The target is the ribonuclease VapC from the Terrabacteria group: MTSADSDPCLLDTSAAIAFVVGDHEHHSRTVEALRDRERGLSGHAAFETFSVLTRLPTPARLTPKTAARILATNFPHTRFLTAEGAAALLGSMAARGLAGGAVYNALVGAVALEHQLPLVTRDLRALGTYRRLGVSVELLS

We start from this 88-residue minibinder: DEDDESDFFDFLFSFFSDEDEDEDDDDHGKKRREFRIELIIFLIIFEDFAEDLKNAGNPEEFEERLRNFRRFARRFLKRMLKIYLELQ

The two are predicted to dock like this:
């Protein structure tokens, strides 16, 4: 098969940071795993990744302008919940047992679920939430 | 070592010429796509650095920005060189 078989995927913050930060312990493995994929950030993860990149320790810290350009260039297929999907998720939180920080993992996972795309993550703590939502998860180690 | 350095710069500049596009699924094609990802990230940061350096408000700020960029650039170039050498 040729490289034209690019499988689209969404990334959460853990995978996105590893992908764009060259000094990240897992940078090389993450780029190797995703180099041929059509990549997007999964909703809330886009804002969280932007926030993290602008707060990194020097010399890795990016200005807001640079962070925006890097994210747009590397994750051109970023996706968001529809207003309907967001309202439905919010209305279901109690029934799903979602609270605290897990709410943000649910926001990220719900985007992948709504768009029927696999979600790439390196965050073991988020994995339980993603799987409870029924997200197709690809865990990078 | 001088020949390796010259070959590296020739390889680097190949990304700015008409490159045929049929990237193969072999190891060389995959490594070349990795290098392109690293190169694009570096170029975005370099362009913004050049603009920020031009706009430094005083010599102390200029030196600090230059020092931080040098540390960042060294780490990126080291990785790009490693990927290039793996292509050889």

The site includes the target's hydrophobic Phe19, Val31 and Ile70, charged Arg35 and Arg69, and loops around Gly22 and Pro59. The binder meets it mainly with its second helix, helped by its third. All the structures and binding effects we will see are computed, not measured. Swaps are always in the binder, and each variant is built on the running best and compared with it.

## Variant 1

We begin with Glu38Asp + Ile40Pro. Glu38 hydrogen-bonds to the target's His27, while Ile40 just grazes its Thr73.

The pair is predicted to be strongly deleterious, and the model cannot place the binder reliably. Proline lacks the backbone NH that a helix needs, so it probably disrupts the second helix, though the swaps are not separated here.

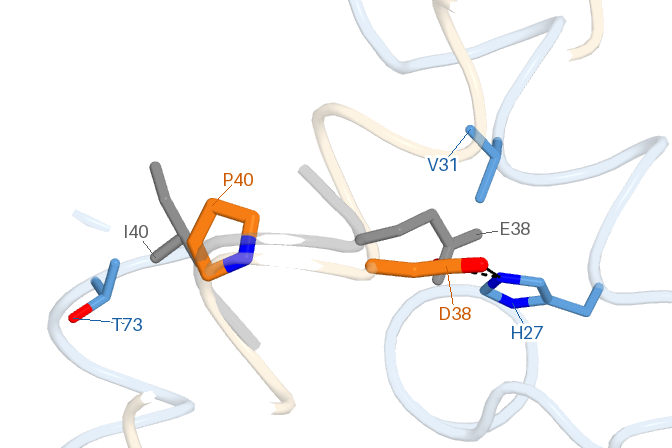
Glu38Asp + Ile40Pro near the target's His27, Val31 and Thr73, with old side chains gray, new ones orange and target residues blue. Here and below, any dashes link polar atoms that lie close in one sampled model; the text counts only contacts that most of the models share.

## Variant 2

Next is Ile37Leu + Arg79Ser. Ile37 nestles against the target's Phe19, Val31 and Arg35. Arg79 lies against the target's His27 and Gly22, hydrogen-bonding to the glycine's backbone.

Computed binding goes down sharply, again without a trustworthy binding mode. Leucine's different branching may fit poorly, or serine may be too small to cover Gly22.

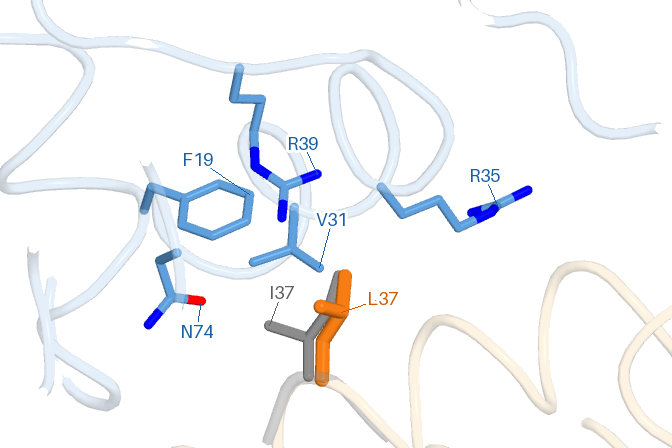
Ile37Leu among the target's Phe19, Val31 and Arg35.

## Variant 3

In Glu34Gln + Arg71Met, we replace a glutamate that touches the target's Val31 and pairs with its Arg35, and an arginine resting on its Pro59.

Predicted affinity is about the same, so we keep the starting design. Gln34 hydrogen-bonds to Arg35 and touches Val31 and the target's Glu32, perhaps making up for the salt bridge. Met71 leaves the interface at little apparent cost.

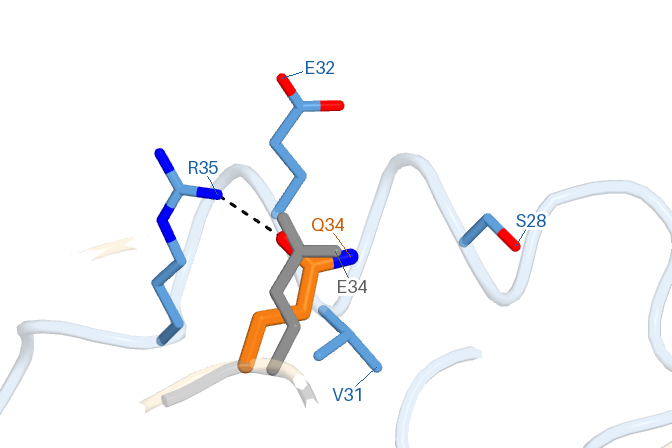
Glu34Gln beside the target's Val31, Glu32 and Arg35.

## Variant 4

Now take Asp48Gln + Phe76Trp. Asp48 hydrogen-bonds to the target's Thr66 and forms a salt bridge with its Arg69. Phe76 has no lasting contact with the target.

Predicted affinity is much higher, and this becomes the running best. Gln48 gives up the salt bridge but hydrogen-bonds to the target's Arg61 backbone, Thr63 backbone and side chain, and Thr66, while leaning on Leu62. Its longer amide, both donor and acceptor, seems well suited to this loop. Trp76 reaches the target's Gly22, so either swap may contribute.

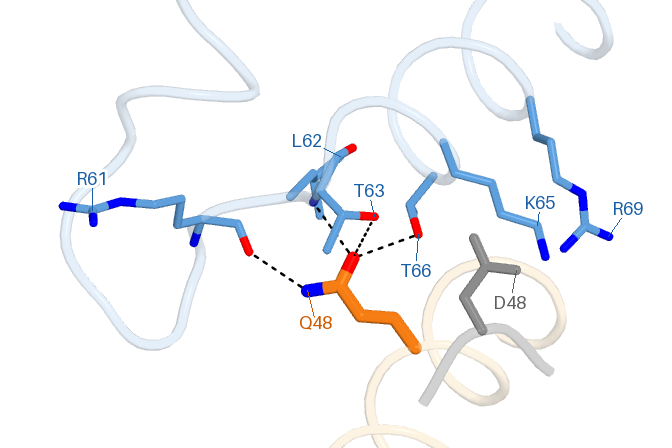
Asp48Gln with the target's Arg61, Leu62, Thr63, Thr66 and Arg69.

## Variant 5

Glu19Val + Phe49His changes a loop residue that stays clear of the target and a ring that brushes the target's Pro59.

The swaps are predicted to be neutral and are not kept. Neither new side chain holds on to the target, suggesting that the light touch on Pro59 adds little.

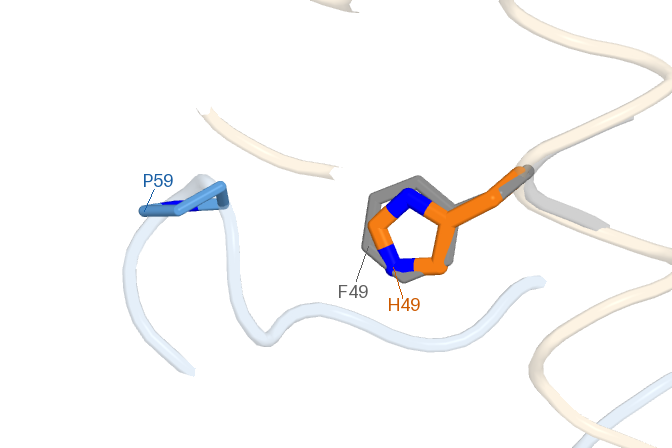
Phe49His near the target's Pro59.

## Variant 6

Here we have Glu34Asp + Arg79Ile. Glu34 now touches the target's Glu32 and pairs with its Arg35, and Arg79 still meets its Gly22 and His27.

Computed binding goes up, and both swaps join the running best. Asp34 keeps the salt bridge and adds contact with the target's Val31, despite sitting near the like-charged Glu32. The binder's Lys30 gains a backbone hydrogen bond to Arg35. Ile79 loses arginine's hydrogen bond but still covers Gly22, whose exposed backbone may suit a compact hydrophobic neighbor. We cannot yet divide the credit.

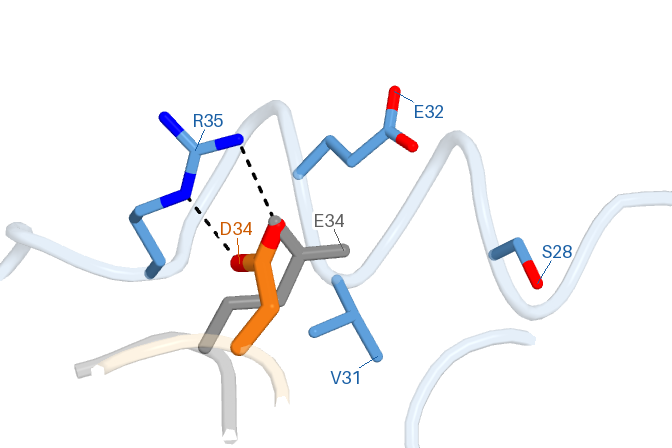
Glu34Asp facing the target's Val31, Glu32 and Arg35.

## Variant 7

Consider Asp24Pro + Asn68Asp. Asp24 sits in a loop without a regular target partner, and Asn68 lies against the target's Thr58 and Pro59.

Together they are predicted to destabilize the complex greatly. Asp68 retains only Pro59, and the binder's Ile41 loses the target's Asn74. A charge beside proline may be costly, or Pro24 may strain the binder's loop; the contacts don't settle it.

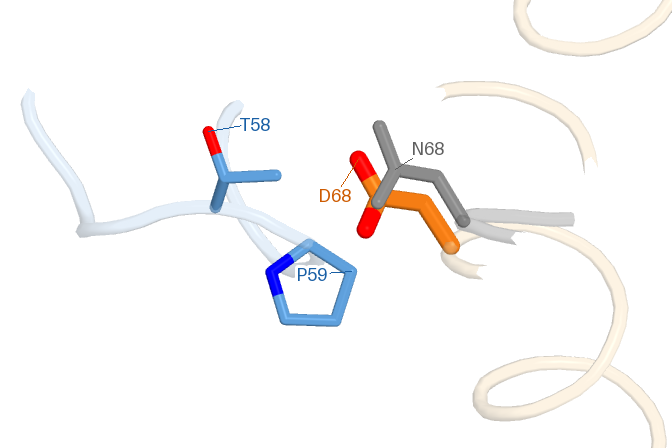
Asn68Asp next to the target's Thr58 and Pro59.

## Variant 8

Glu38Ala + Arg75Tyr alters two polar contacts: Glu38's hydrogen bond to the target's His27 and Arg75's salt bridge to its Asp23.

Predicted affinity is lower. Ala38 no longer reaches the target, and Tyr75 touches Asp23 without pairing charges. Either loss could be responsible.

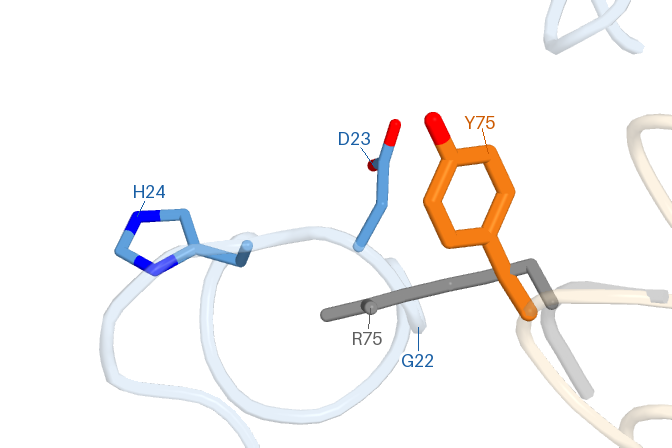
Arg75Tyr by the target's Gly22, Asp23 and His24.

## Variant 9

With Glu38Asp + Arg71Ile, we shorten the partner of the target's His27 and replace the arginine on its Pro59.

Computed binding hardly moves, and the running best stays. Asp38 still hydrogen-bonds to His27, and Ile71 still meets Pro59. Apparently either acid serves at 38, which points to proline as the trouble in variant 1.

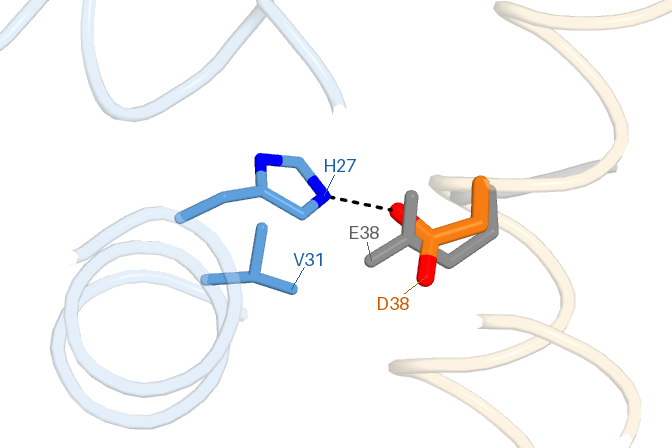
Glu38Asp near the target's His27 and Val31.

## Variant 10

We turn to Ser6Met + Asp34Glu. Ser6, in the first helix, is not part of the interface. Asp34 contacts the target's Val31, Glu32 and Arg35.

The effect is predicted to be neutral, so neither swap is kept. Met6 finds no partner, and Glu34 preserves the salt bridge to Arg35. Since undoing the swap at 34 costs so little, Ile79 is the likelier source of the gain in variant 6.

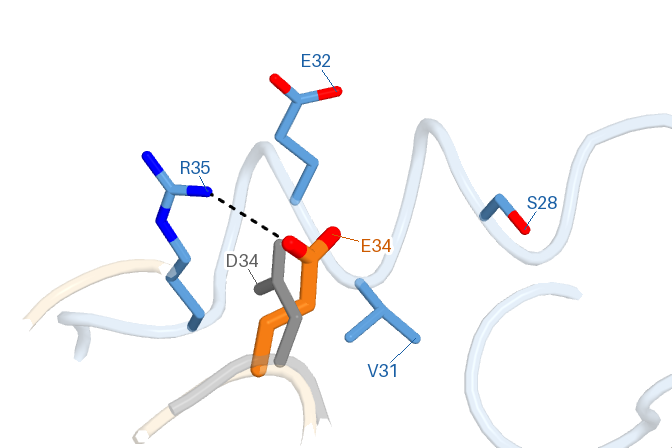
Asp34Glu alongside the target's Val31, Glu32 and Arg35.

## Variant 11

Next comes Lys30Trp + Phe49Leu. Lys30 lies along the target's Arg35, despite their like charges, and makes a backbone hydrogen bond to it. Phe49 now rests on the target's Pro59.

Computed binding goes down a long way. Trp30 touches Arg35 without the hydrogen bond, and Leu49 misses Pro59. Yet those losses were tolerated separately in earlier variants. Tryptophan's bulk may interfere, or position 49 may need a ring for the binder's own packing.

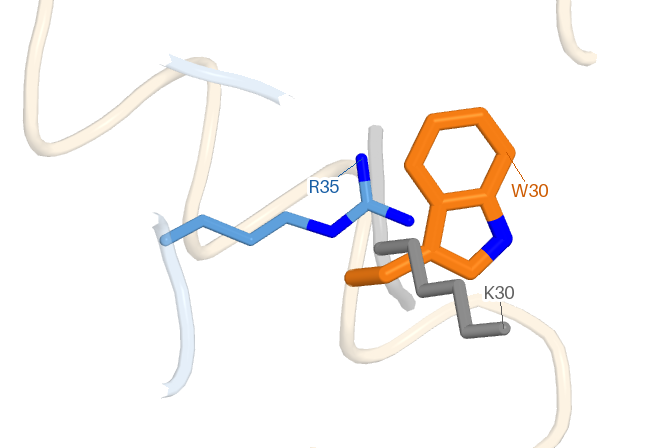
Lys30Trp against the target's Arg35.

## Variant 12

Ile44Met + Glu47Ile changes two residues facing the same target helix. Ile44 sits against the target's Arg69, Ile70 and Thr73, and Glu47 forms a salt bridge with Arg69.

This variant is predicted to be deleterious. Met44 keeps the same neighbors, but Ile47 only skims Arg69, and the binder's Ile41 slips off Ile70. The missing charge pair is a plausible cause, as is a looser fit from flexible methionine.

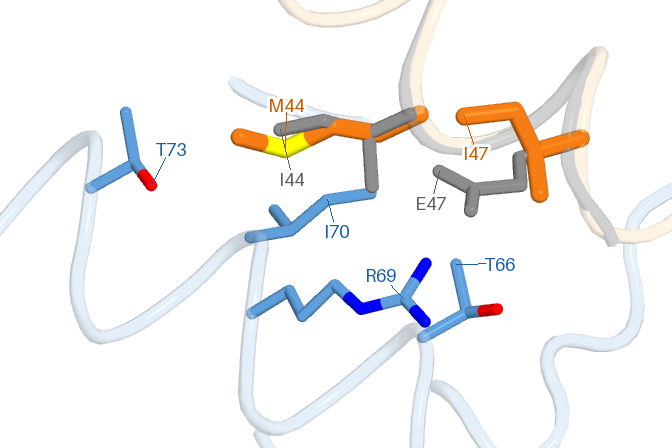
Ile44Met + Glu47Ile opposite the target's Arg69, Ile70 and Thr73.

## Variant 13

Asp34Asn + Gln48Glu trades an acid for an amide and an amide for an acid. Asp34 pairs with the target's Arg35, and Gln48 hydrogen-bonds to its Arg61, Thr63 and Thr66.

Predicted affinity comes out lower. Asn34 hydrogen-bonds to Arg35 but loses the target's Val31 and Glu32. Glu48 holds both threonines but loses Leu62 and the Arg61 backbone. An amide was tolerated at 34 before, so the likelier cause is that glutamate cannot donate a hydrogen bond to a backbone carbonyl.

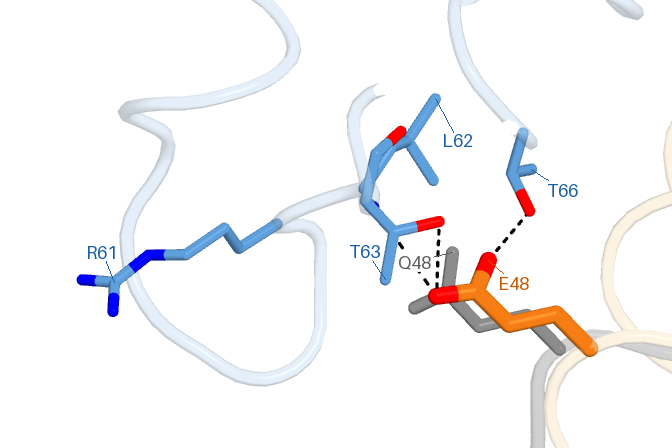
Gln48Glu with the target's Arg61, Leu62, Thr63 and Thr66.

## Variant 14

Now we look at Asp25Gly + Arg75Pro. Asp25, in a loop, touches the target's Met1, and Arg75 pairs with its Asp23.

Predicted affinity is essentially unchanged, and we keep the running best. Gly25 lets go of the target, Pro75 touches Asp23, and the binder's Trp76 gains the target's Val20. The contacts don't explain why this helix tolerates proline, but the salt bridge looks dispensable, shifting suspicion in variant 8 toward Ala38.

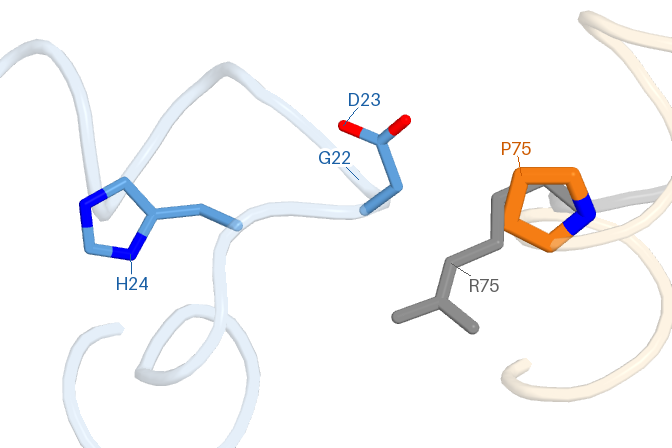
Arg75Pro near the target's Gly22, Asp23 and His24.

## Variant 15

In Ile44Tyr + Phe49Val, one side chain grows and another shrinks. Ile44 contacts the target's Arg69, Ile70 and Thr73, and Phe49 its Pro59.

The pair is predicted to destabilize the complex severely. Tyr44 adds a hydrogen bond to Thr73, but Val49 loses Pro59. The binder's Ile41 also loses the target's Ile70 and Asn74, and Gln48 loses a hydrogen bond to the target's Thr63. Tyrosine may wedge the helices apart, though removing the ring at 49 could matter too.

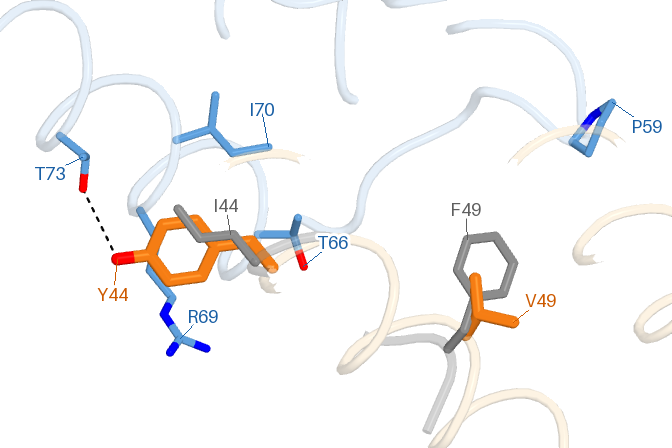
Ile44Tyr + Phe49Val with the target's Pro59, Arg69, Ile70 and Thr73.

## Variant 16

Take Glu38Leu + Ile41Val. Glu38 hydrogen-bonds to the target's His27, and Ile41 fits against its Ile70 and Asn74.

Predicted affinity is far lower. Leu38 leaves His27 for the target's Gly22, Val41 reaches only Ile70, and the binder's Ile44 loses the target's Thr73. Losing a polar anchor while underfilling the center probably loosens the helix's fit.

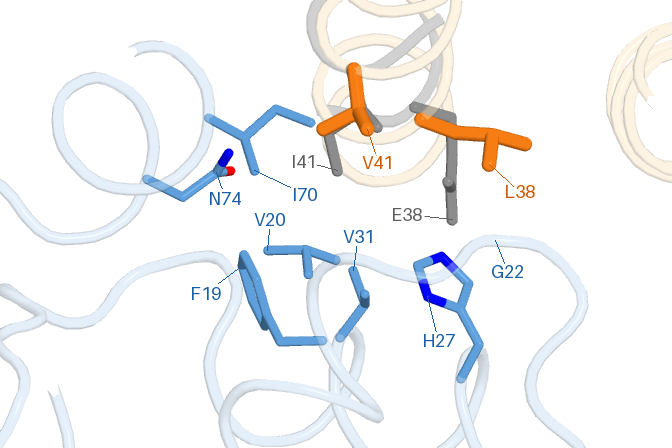
Glu38Leu + Ile41Val among the target's Gly22, His27, Ile70 and Asn74.

## Variant 17

Asp34Glu + Arg75Leu revisits two salt bridges, Asp34's with the target's Arg35 and Arg75's with its Asp23.

Computed binding stays about level, and the swaps are not adopted. Glu34 maintains its charge pair, while Leu75 lies against Asp23 and the target's Gly22. Once more, position 75 seems not to need a charge.

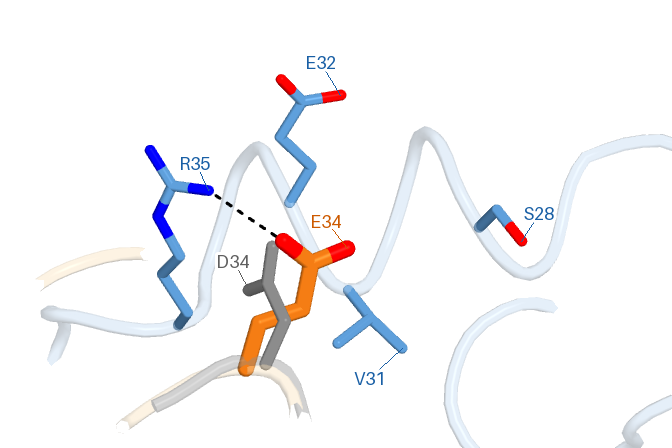
Asp34Glu close to the target's Val31, Glu32 and Arg35.

## Variant 18

Here the swaps are Ile41Glu + Arg75Phe. Ile41 contacts the target's Ile70 and Asn74, and Arg75 pairs with its Asp23.

Computed binding goes down steeply, and no dependable arrangement of the complex emerges. Position 75 has tolerated uncharged residues, so the likelier cause is a carboxylate buried in a largely hydrophobic patch. An aromatic ring at 75 may add to the penalty.

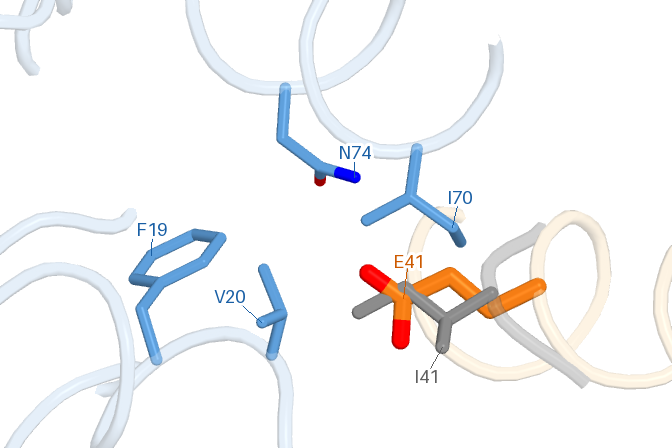
Ile41Glu laid onto the earlier design's pose, near the target's Phe19, Val20, Ile70 and Asn74.

## What this target wants

The overall best is variant 6, carrying Glu34Asp + Asp48Gln + Phe76Trp + Arg79Ile. Its interface is modelled with confidence, and its predicted affinity is much higher than the starting design's.

Its sequence is: DEDDESDFFDFLFSFFSDEDEDEDDDDHGKKRRDFRIELIIFLIIFEQFAEDLKNAGNPEEFEERLRNFRRFARRWLKIMLKIYLELQ

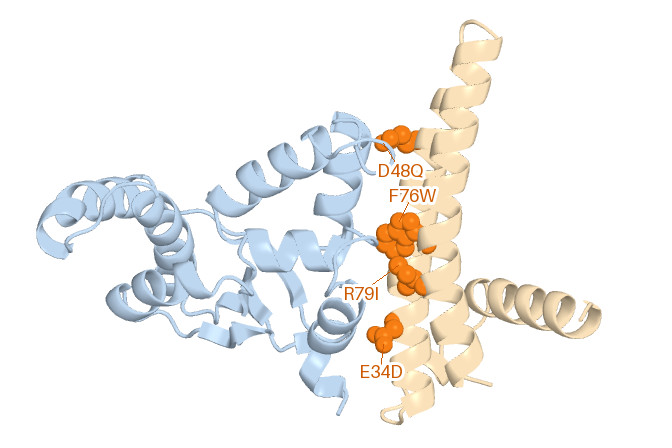
The final complex, with the target pale blue, the binder pale orange and side chains that differ from the start as orange spheres.

Because the swaps came in pairs, single-position preferences remain inferences. The predictions favor an intact second helix with isoleucines at binder positions 37, 41 and 44, joined by the untested Ile45, covering the target's Phe19, Val31, Leu62 and Ile70.

Around that core, they favor glutamine at 48 for the target's loop from Arg61 to Thr63, an acid at 38 for its His27, and glutamate at 47 for its Arg69. Position 34 appears to accept either acid, or glutamine, opposite the target's Arg35. On the third helix, the predictions favor tryptophan at 76 and isoleucine at 79 over the target's Gly22, while 71 and 75 tolerate several uncharged replacements.

They argue against proline within the second helix, a charge or smaller residue at 41, extra bulk at 30 or 44, and a nonpolar residue at 38. It also looks safest to keep a ring at 49 and to avoid acids at 48 and 68.